# Designing a minibinder against a DUF1016 N-terminal domain protein

The target is a DUF1016 N-terminal domain-containing protein from Pseudomonadota.

Target sequence: MGAFNGCLAMKKPGTALTPRTAAPVDNSADALYAQIHDVLQQARRQAKRSINQTMVQAYWQVGKLIVEHEQGGEDRAAYGANTLQLLADRLGQEFGRGFSAPNLRNFRQFFLTYTQEEICYTPCSELGWSHFRLLMRVADPAARQWYAREAVSQTWSVAALDRQISTLSPSITSACSPARTRQL

Starting binder, the first reference: SLQARADEASEFAGLLSDDDQDLLQNSEIYLRIMIKSGDLNDEKERIAQIIFDYLAEKIAEAKAAAQ

Here is the predicted structure of the unmutated complex.
Amino acid sequence: MGAFNGCLAMKKPGTALTPRTAAPVDNSADALYAQIHDVLQQARRQAKRSINQTMVQAYWQVGKLIVEHEQGGEDRAAYGANTLQLLADRLGQEFGRGFSAPNLRNFRQFFLTYTQEEICYTPCSELGWSHFRLLMRVADPAARQWYAREAVSQTWSVAALDRQISTLSPSITSACSPARTRQL
Amino acid sequence: SLQARADEASEFAGLLSDDDQDLLQNSEIYLRIMIKSGDLNDEKERIAQIIFDYLAEKIAEAKAAAQ
Repeated sequence: MGAFNGCLAMKKPGTALTPRTAAPVDNSADALYAQIHDVLQQARRQAKRSINQTMVQAYWQVGKLIVEHEQGGEDRAAYGANTLQLLADRLGQEFGRGFSAPNLRNFRQFFLTYTQEEICYTPCSELGWSHFRLLMRVADPAARQWYAREAVSQTWSVAALDRQISTLSPSITSACSPARTRQL
Repeated sequence: SLQARADEASEFAGLLSDDDQDLLQNSEIYLRIMIKSGDLNDEKERIAQIIFDYLAEKIAEAKAAAQ
């Protein structure tokens, strides 16, 4: 039913009258501590997800604006790297690092690679920006979706995802065929 | 302050996992956007506080493991 009144934005069904709260714990401070710790860890995961989703969506919109501005101009050569560097300098002064010219190019590619709907729902809603930066290196949309699903289900770090993509991941590419050995 | 928390975490960002470095960068930008736009409210402050507490904990764990 309703576990937390503050859970209106959580969208999780299955809150019940006795939500997992909790067998009685009379004199065991350790058991109570563990239960409270779990609640706080869930709040931490939700806070992390909220920040990452907000910023990933913002980066997608930045990419959209860059692409739309490029399409509105007739002189693409003059627009190129000089325009992005000017943007990077001004955005960096106002909002800090993370808006380098290479990152602005990545935001542009992000818009070109993903729809807004894709980034709002699982698996992509669970991913951070550096995961998307790596996933954009995968040209085939079906393979890219495979890596996204595997990164979420296997809780791959950014480094782990990078290794999988760079090696053509024998375990992923052989999900439909045996992953017996990798050819040298 | 939240900005001071963010700056401290940024100084030690190299001790964080790649995912937590993402989180730190996104949280710093989020905070700057909210402050500059005047949109920082109690809920957004609590979210940012949770994140910087988490990152401080991860940095402390990494420092302890390095010793």

The structures and the effects of mutations described here were all computed from modelled interfaces; none was measured in an experiment.

## 1. Positions 33 and 50

The first variant combined two mutations in the binder: I to Y at position 33, on helix 2, and I to R at position 50, on helix 3. In the reference, I33 packed against the target's M55 and F95, while I50 sat against R44 and A47.

The pair was expected to hurt binding badly, so the starting design remained the reference. The model no longer placed either new side chain with confidence. R50 would bring a positive charge close to the target's own R44, a likely source of repulsion, but the two mutations were not tested separately.

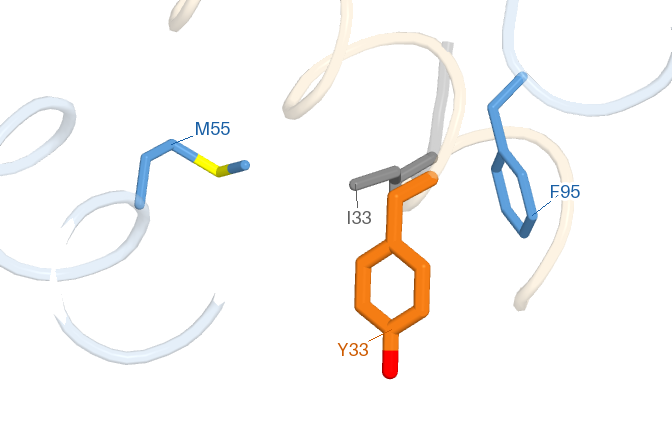
Close-up of I to Y at binder position 33, with the old side chain in gray, the new one in orange and the target's M55 and F95 in blue. Here and below, any dashes link polar atoms that lie close in one sampled model; a bond that most other predictions lack is treated as absent in the text.

## 2. Position 22

The next variant carried one mutation, D to Q at position 22 on helix 2. D22 hydrogen-bonded to the target's S130 side chain and to the backbone of W129 and S130, and it also packed on S130.

Computed binding went up, and the Q22 variant became the reference. The contacts don't explain why: Q22 touched W129, S130 and R133 only lightly, and the binder's D18, N26 and I33 each lost a contact elsewhere. The one gain was I50 reaching the target's A43. What can be said is that a neutral, polar side chain was tolerated here in place of a charged one.

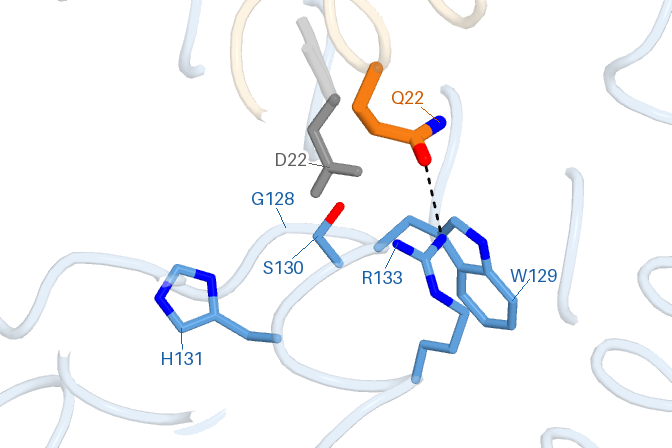
Close-up of D to Q at binder position 22, near the target's W129, S130 and R133.

## 3. Position 25

Here Q was changed to N at position 25, on helix 2. Q25 had packed against the target's R97 and G98, in a loop.

Computed binding was essentially unchanged, and the reference stayed as it was. The shorter N25 only grazed R97 and G98, while the binder's K36 picked up a contact with F95. The original contact at position 25 probably contributed little.

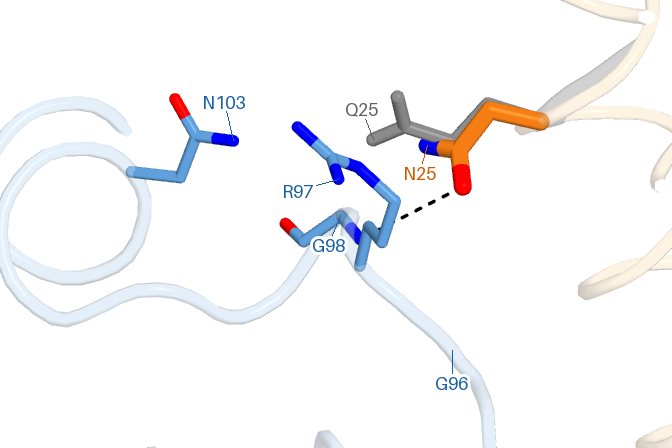
Close-up of Q to N at binder position 25, beside the target's R97 and G98.

## 4. Position 23

This variant replaced L with A at position 23 on helix 2, where L23 packed on the target's K48.

Computed binding went down sharply, and the mutation was dropped. A23 had only a slight contact with K48, and the binder's Y54 lost its own packing on that residue. N26 gained a hydrogen bond to N52, with no sign that this compensated. The likely reason is size: alanine is too small to fill the space leucine had occupied. As the only mutation present, it can be held responsible for the drop.

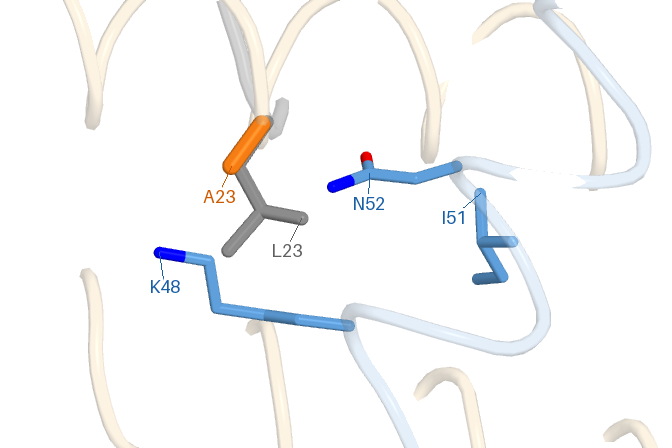
Close-up of L to A at binder position 23, with the target's K48, I51 and N52.

## 5. Positions 30 and 32

Two helix 2 residues changed together: Y to N at position 30 and R to M at position 32. Y30 packed on the target's I51 and T54, and R32 on F95.

The pair was expected to hurt, and the reference was kept. M32 still packed on F95, whereas N30 exchanged T54 for M55. On helix 3, the binder's I47 lost its contacts with A47 and I51. Replacing a large aromatic ring with a small polar group may have weakened this greasy patch, although the variant can't assign the loss to one mutation.

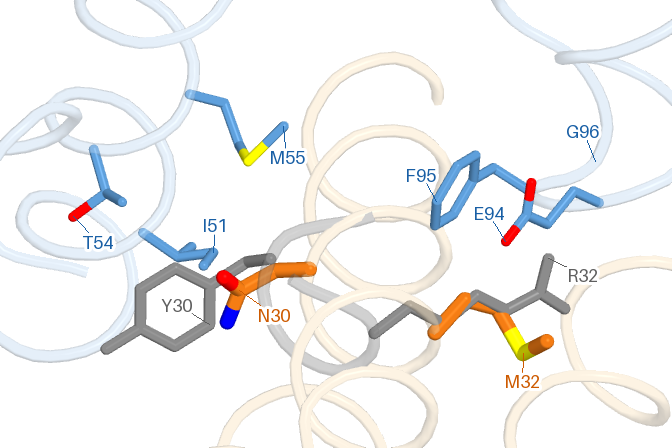
Close-up of Y to N at position 30 and R to M at position 32 of the binder, with the target's I51, T54, M55 and F95.

## 6. Positions 18 and 27

This variant joined D to E at position 18 with S to A at position 27, both on helix 2. D18 had no lasting contact with the target in the reference, and S27 made only a faint one with I51.

The combination was expected to help, and both mutations entered the reference. E18 now packed on V158, and nearby D19 and Q22 gained contacts with S157 and S130. A27 touched I51 as faintly as before. Glutamate's extra length probably let it reach the target, but the contribution of A27 remains unknown.

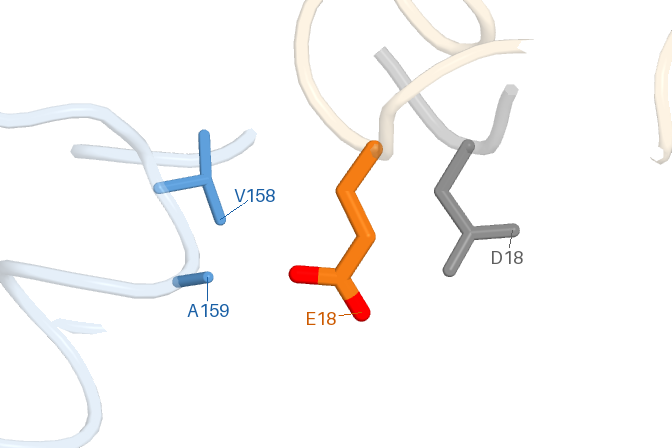
Close-up of D to E at binder position 18, near the target's V158 and A159.

## 7. Position 11

On helix 1, E was changed to K at position 11. E11 had no steady contact with the target.

Reversing the charge left computed binding about where it was, and the reference did not change. K11 made no steady contact either, which fits a position too far from the target to matter much.

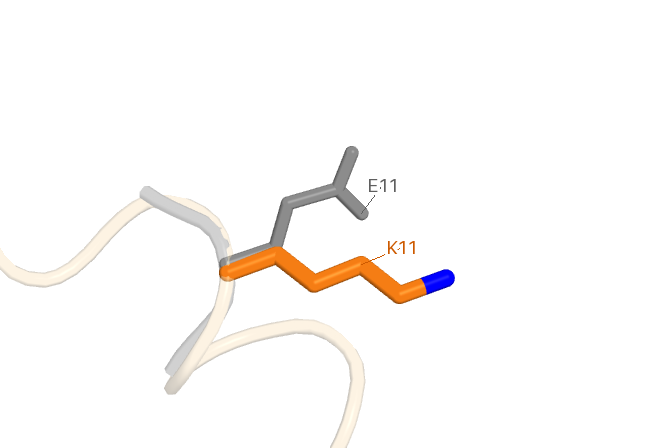
Close-up of E to K at binder position 11, where no target residue is close enough to be drawn.

## 8. Positions 33 and 50 again

The two positions from the first trial were changed once more, this time I to E at position 33 and I to T at position 50. I33 now packed on the target's F95, and I50 on R44 and A47.

Computed binding fell a long way, and neither mutation was kept. Once again the model gave no reliable placement for the new side chains. A charged group facing aromatic F95 is a plausible cause, yet both pairs tried here altered both positions, so neither can be blamed alone.

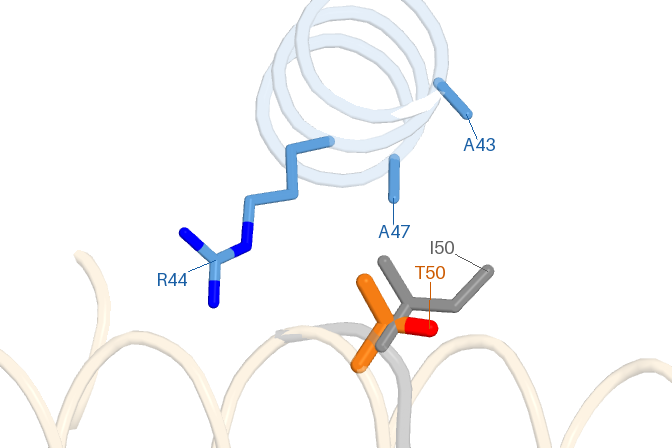
Close-up of I to T at binder position 50, with the target's A43, R44 and A47.

## 9. Positions 23 and 30

This variant had L to H at position 23 and Y to L at position 30. In the reference, L23 packed on the target's K48 and I51, and Y30 on I51 and T54.

A large loss was predicted, and the reference stood. Neither H23 nor L30 could be placed confidently. Histidine is more polar than leucine, which may suit this site poorly; leucine at position 30 is greasy but lacks tyrosine's ring. The variant does not show which change mattered more.

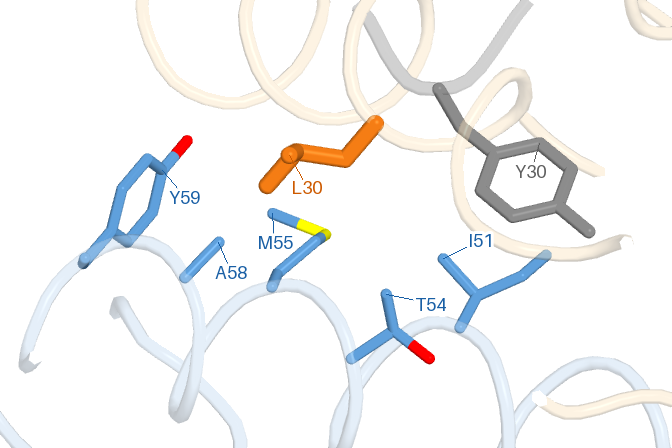
Close-up of Y to L at binder position 30, near the target's I51, T54 and M55.

## 10. Position 12

Another helix 1 residue was tested with F to K at position 12. F12 had no steady contact with the target.

There was no meaningful change in computed binding, so the reference stayed put. K12 remained clear of the target. Small shifts appeared elsewhere: the binder's S10 hydrogen-bonded to R97, and L23 lost its contact with I51. Like position 11, this site appears to lie outside the working interface.

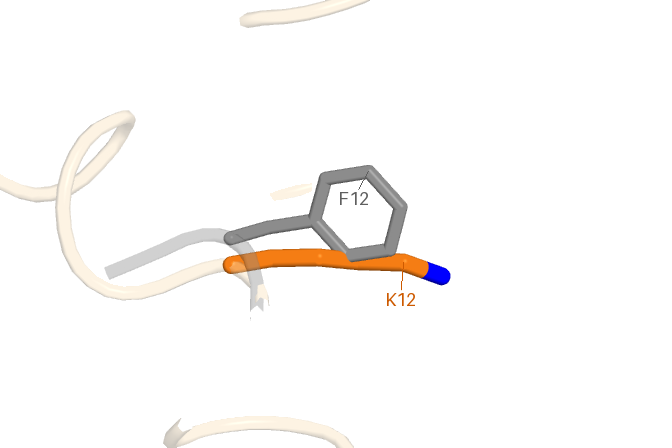
Close-up of F to K at binder position 12, where no target residue is close enough to be drawn.

## 11. Positions 48 and 51

Two mutations on helix 3 came together: A to H at position 48 and I to V at position 51. A48 made no steady contact, while the binder's I51 packed on the target's A47 and K48.

Computed binding went up, and both mutations were carried into the reference. H48 now packed on the target's I51, and V51 kept its earlier contacts while adding that same residue. The binder's Y54 also gained a hydrogen bond to K48. The larger side chain at 48 probably filled space that alanine had left open, though its effect can't be separated from that of V51.

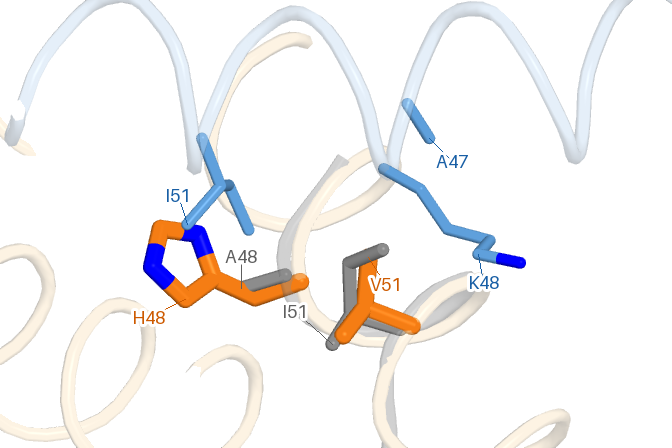
Close-up of A to H at position 48 and I to V at position 51 of the binder, with the target's A47, K48 and I51.

## 12. Positions 47 and 51

Next came I to E at position 47 with V to L at position 51, both on helix 3. I47 packed on the target's A47 and I51; V51 touched A47, K48 and I51.

The variant was expected to hurt, and the reference was retained. L51 kept all three of V51's contacts, but E47 only brushed A47 and S50. The binder's L23, A27 and H48 all lost their packing on I51. Putting a charge where a greasy side chain had been is the likelier problem, though L51 may have played a part.

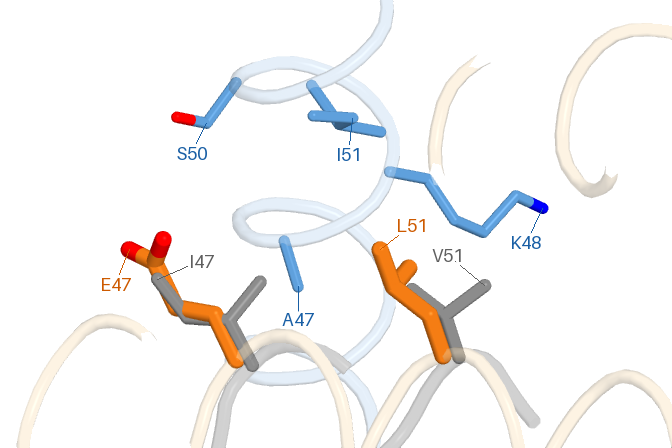
Close-up of I to E at position 47 and V to L at position 51 of the binder, with the target's A47, K48, S50 and I51.

## 13. Positions 18 and 23

On helix 2, E became Y at position 18 and L became I at position 23. E18 formed a salt bridge with the target's R133 and packed on V158, while L23 packed on K48 and I51.

Computed binding dropped steeply, leaving the reference unchanged. Y18 had no steady contact, and I23 kept K48 but lost I51. Tyrosine has no negative charge to pair with R133, which probably accounts for part of the loss; the change at 23 may account for some as well.

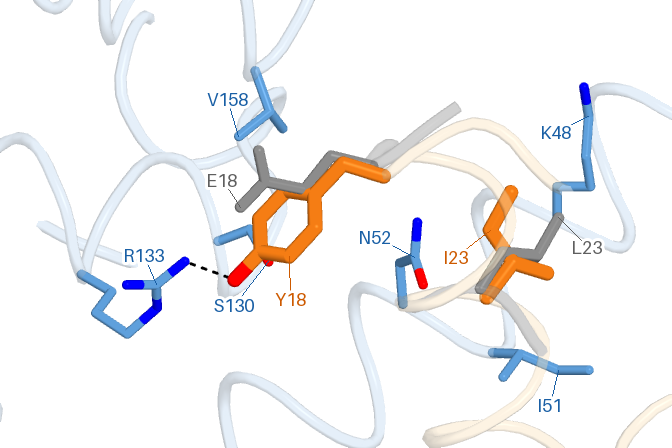
Close-up of E to Y at position 18 and L to I at position 23 of the binder, with the target's K48, I51, R133 and V158.

## 14. Positions 23 and 28

This variant paired L to F at position 23 with E to D at position 28. L23 packed on the target's K48 and I51; E28 made no steady contact.

Binding was predicted to weaken, so neither mutation was adopted. F23 touched the same two residues as leucine, and D28 still touched nothing steadily. The change showed up next door, where the binder's D19 left S157 and V158 and formed a salt bridge with K48 instead. The bulkier ring may have disturbed its surroundings, but that is only an inference.

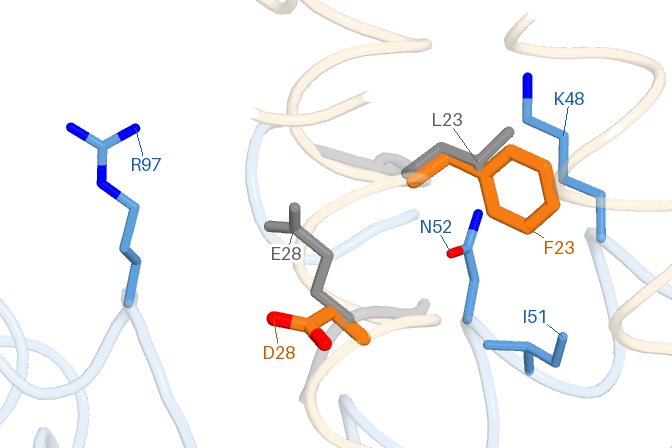
Close-up of L to F at position 23 and E to D at position 28 of the binder, with the target's K48, I51, N52 and R97.

## 15. Positions 32 and 36

Farther along helix 2, R was changed to I at position 32 and K to N at position 36. R32 packed on the target's F95, and K36 on E94.

The two together made little difference to computed binding, and the reference was not replaced. I32 still packed on F95, while N36 made only passing contact with E94 and F95. Neither original positive charge seems essential here, though opposing effects could have canceled out.

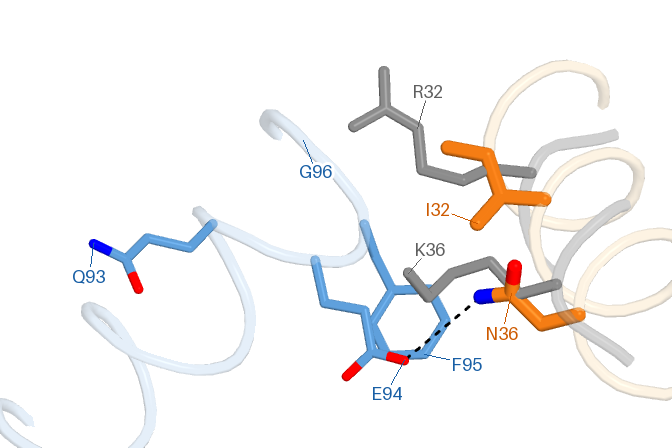
Close-up of R to I at position 32 and K to N at position 36 of the binder, with the target's E94 and F95.

## 16. Positions 19 and 51

This variant joined D to A at position 19 with V to D at position 51. D19 packed on the target's S157 and V158 and hydrogen-bonded to the backbone of V158; V51 packed on A47, K48 and I51.

A severe loss was predicted, and the reference held. A19 had no steady contact with the target. D51 still met A47 and K48, even hydrogen-bonding to the K48 backbone, but it lost I51, as did the binder's A27 and H48. Alanine can't replace the hydrogen bond from D19's side chain, and a charge fits poorly among greasy neighbors; either could underlie the drop.

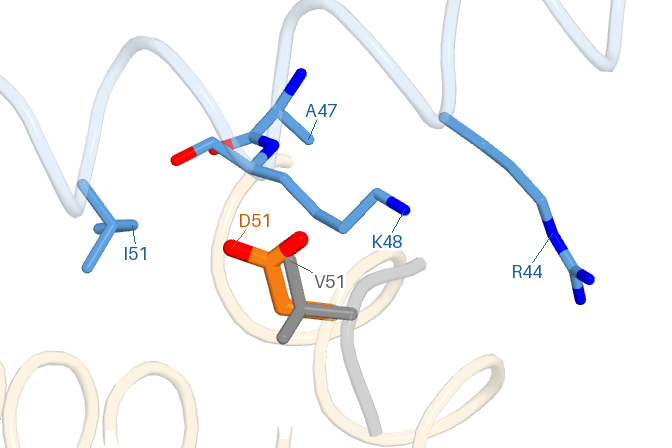
Close-up of V to D at binder position 51, with the target's R44, A47, K48 and I51.

## 17. Positions 18 and 54

Here E became G at position 18, and Y became W at position 54 on helix 3. E18 made its salt bridge with the target's R133 and packed on V158. Y54 packed on R44 and K48 and hydrogen-bonded to K48.

The pair was expected to hurt, and the reference remained in place. G18, with no side chain to offer, made no steady contact. W54 still packed on R44 and K48 but without the hydrogen bond. Both losses plausibly contributed.

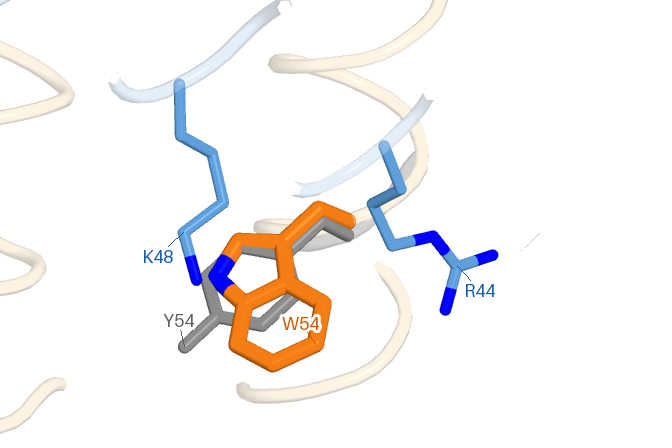
Close-up of Y to W at binder position 54, with the target's R44 and K48.

## The final design

The best design overall was the reference set in trial 11. It differed from the start by E18, Q22, A27, H48 and V51, and its computed binding was far stronger.

Final binder: SLQARADEASEFAGLLSEDDQQLLQNAEIYLRIMIKSGDLNDEKERIHQIVFDYLAEKIAEAKAAAQ

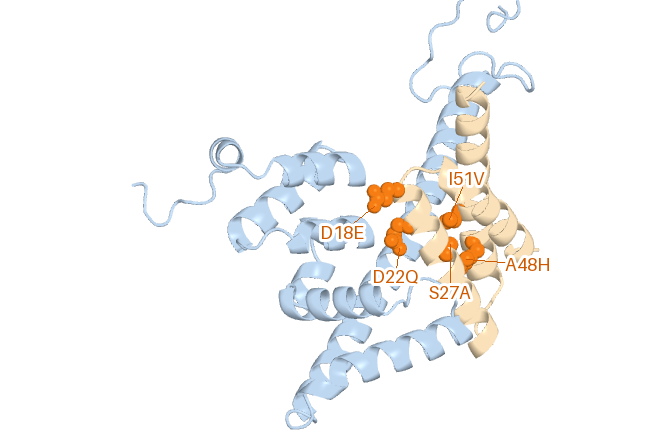
The whole final complex, with the target in pale blue, the binder in pale orange and the side chains that differ from the start as orange spheres.

## What this target wants from a binder

The predictions favor a greasy core on helices 2 and 3, facing the target's A47, I51, M55 and F95. Leucine at position 23 has the clearest support: alanine alone cost a great deal, and histidine, isoleucine and phenylalanine all appeared in losing pairs. Tyrosine at 30 and isoleucine at 33, 47 and 50 also look worth keeping, though their replacements were only tested in pairs. At 51, valine was part of a gain, while leucine and aspartate came with losses alongside other mutations.

Around that core, specific polar contacts seem to matter. Position 18 favors an acid long enough to reach R133 and V158, and D19 is best left to hold the V158 backbone. Glutamine at 22 was predicted to help by itself, for reasons the contacts leave open. Tyrosine at 54 can both pack on K48 and hydrogen-bond to it, and histidine at 48 adds contact with I51.

What the predictions warn against is placing charged or undersized side chains in the greasy core. Positions 11, 12 and 25 tolerated the single changes tried, and 32 and 36 tolerated one joint change, so they offer more freedom but little sign of gain.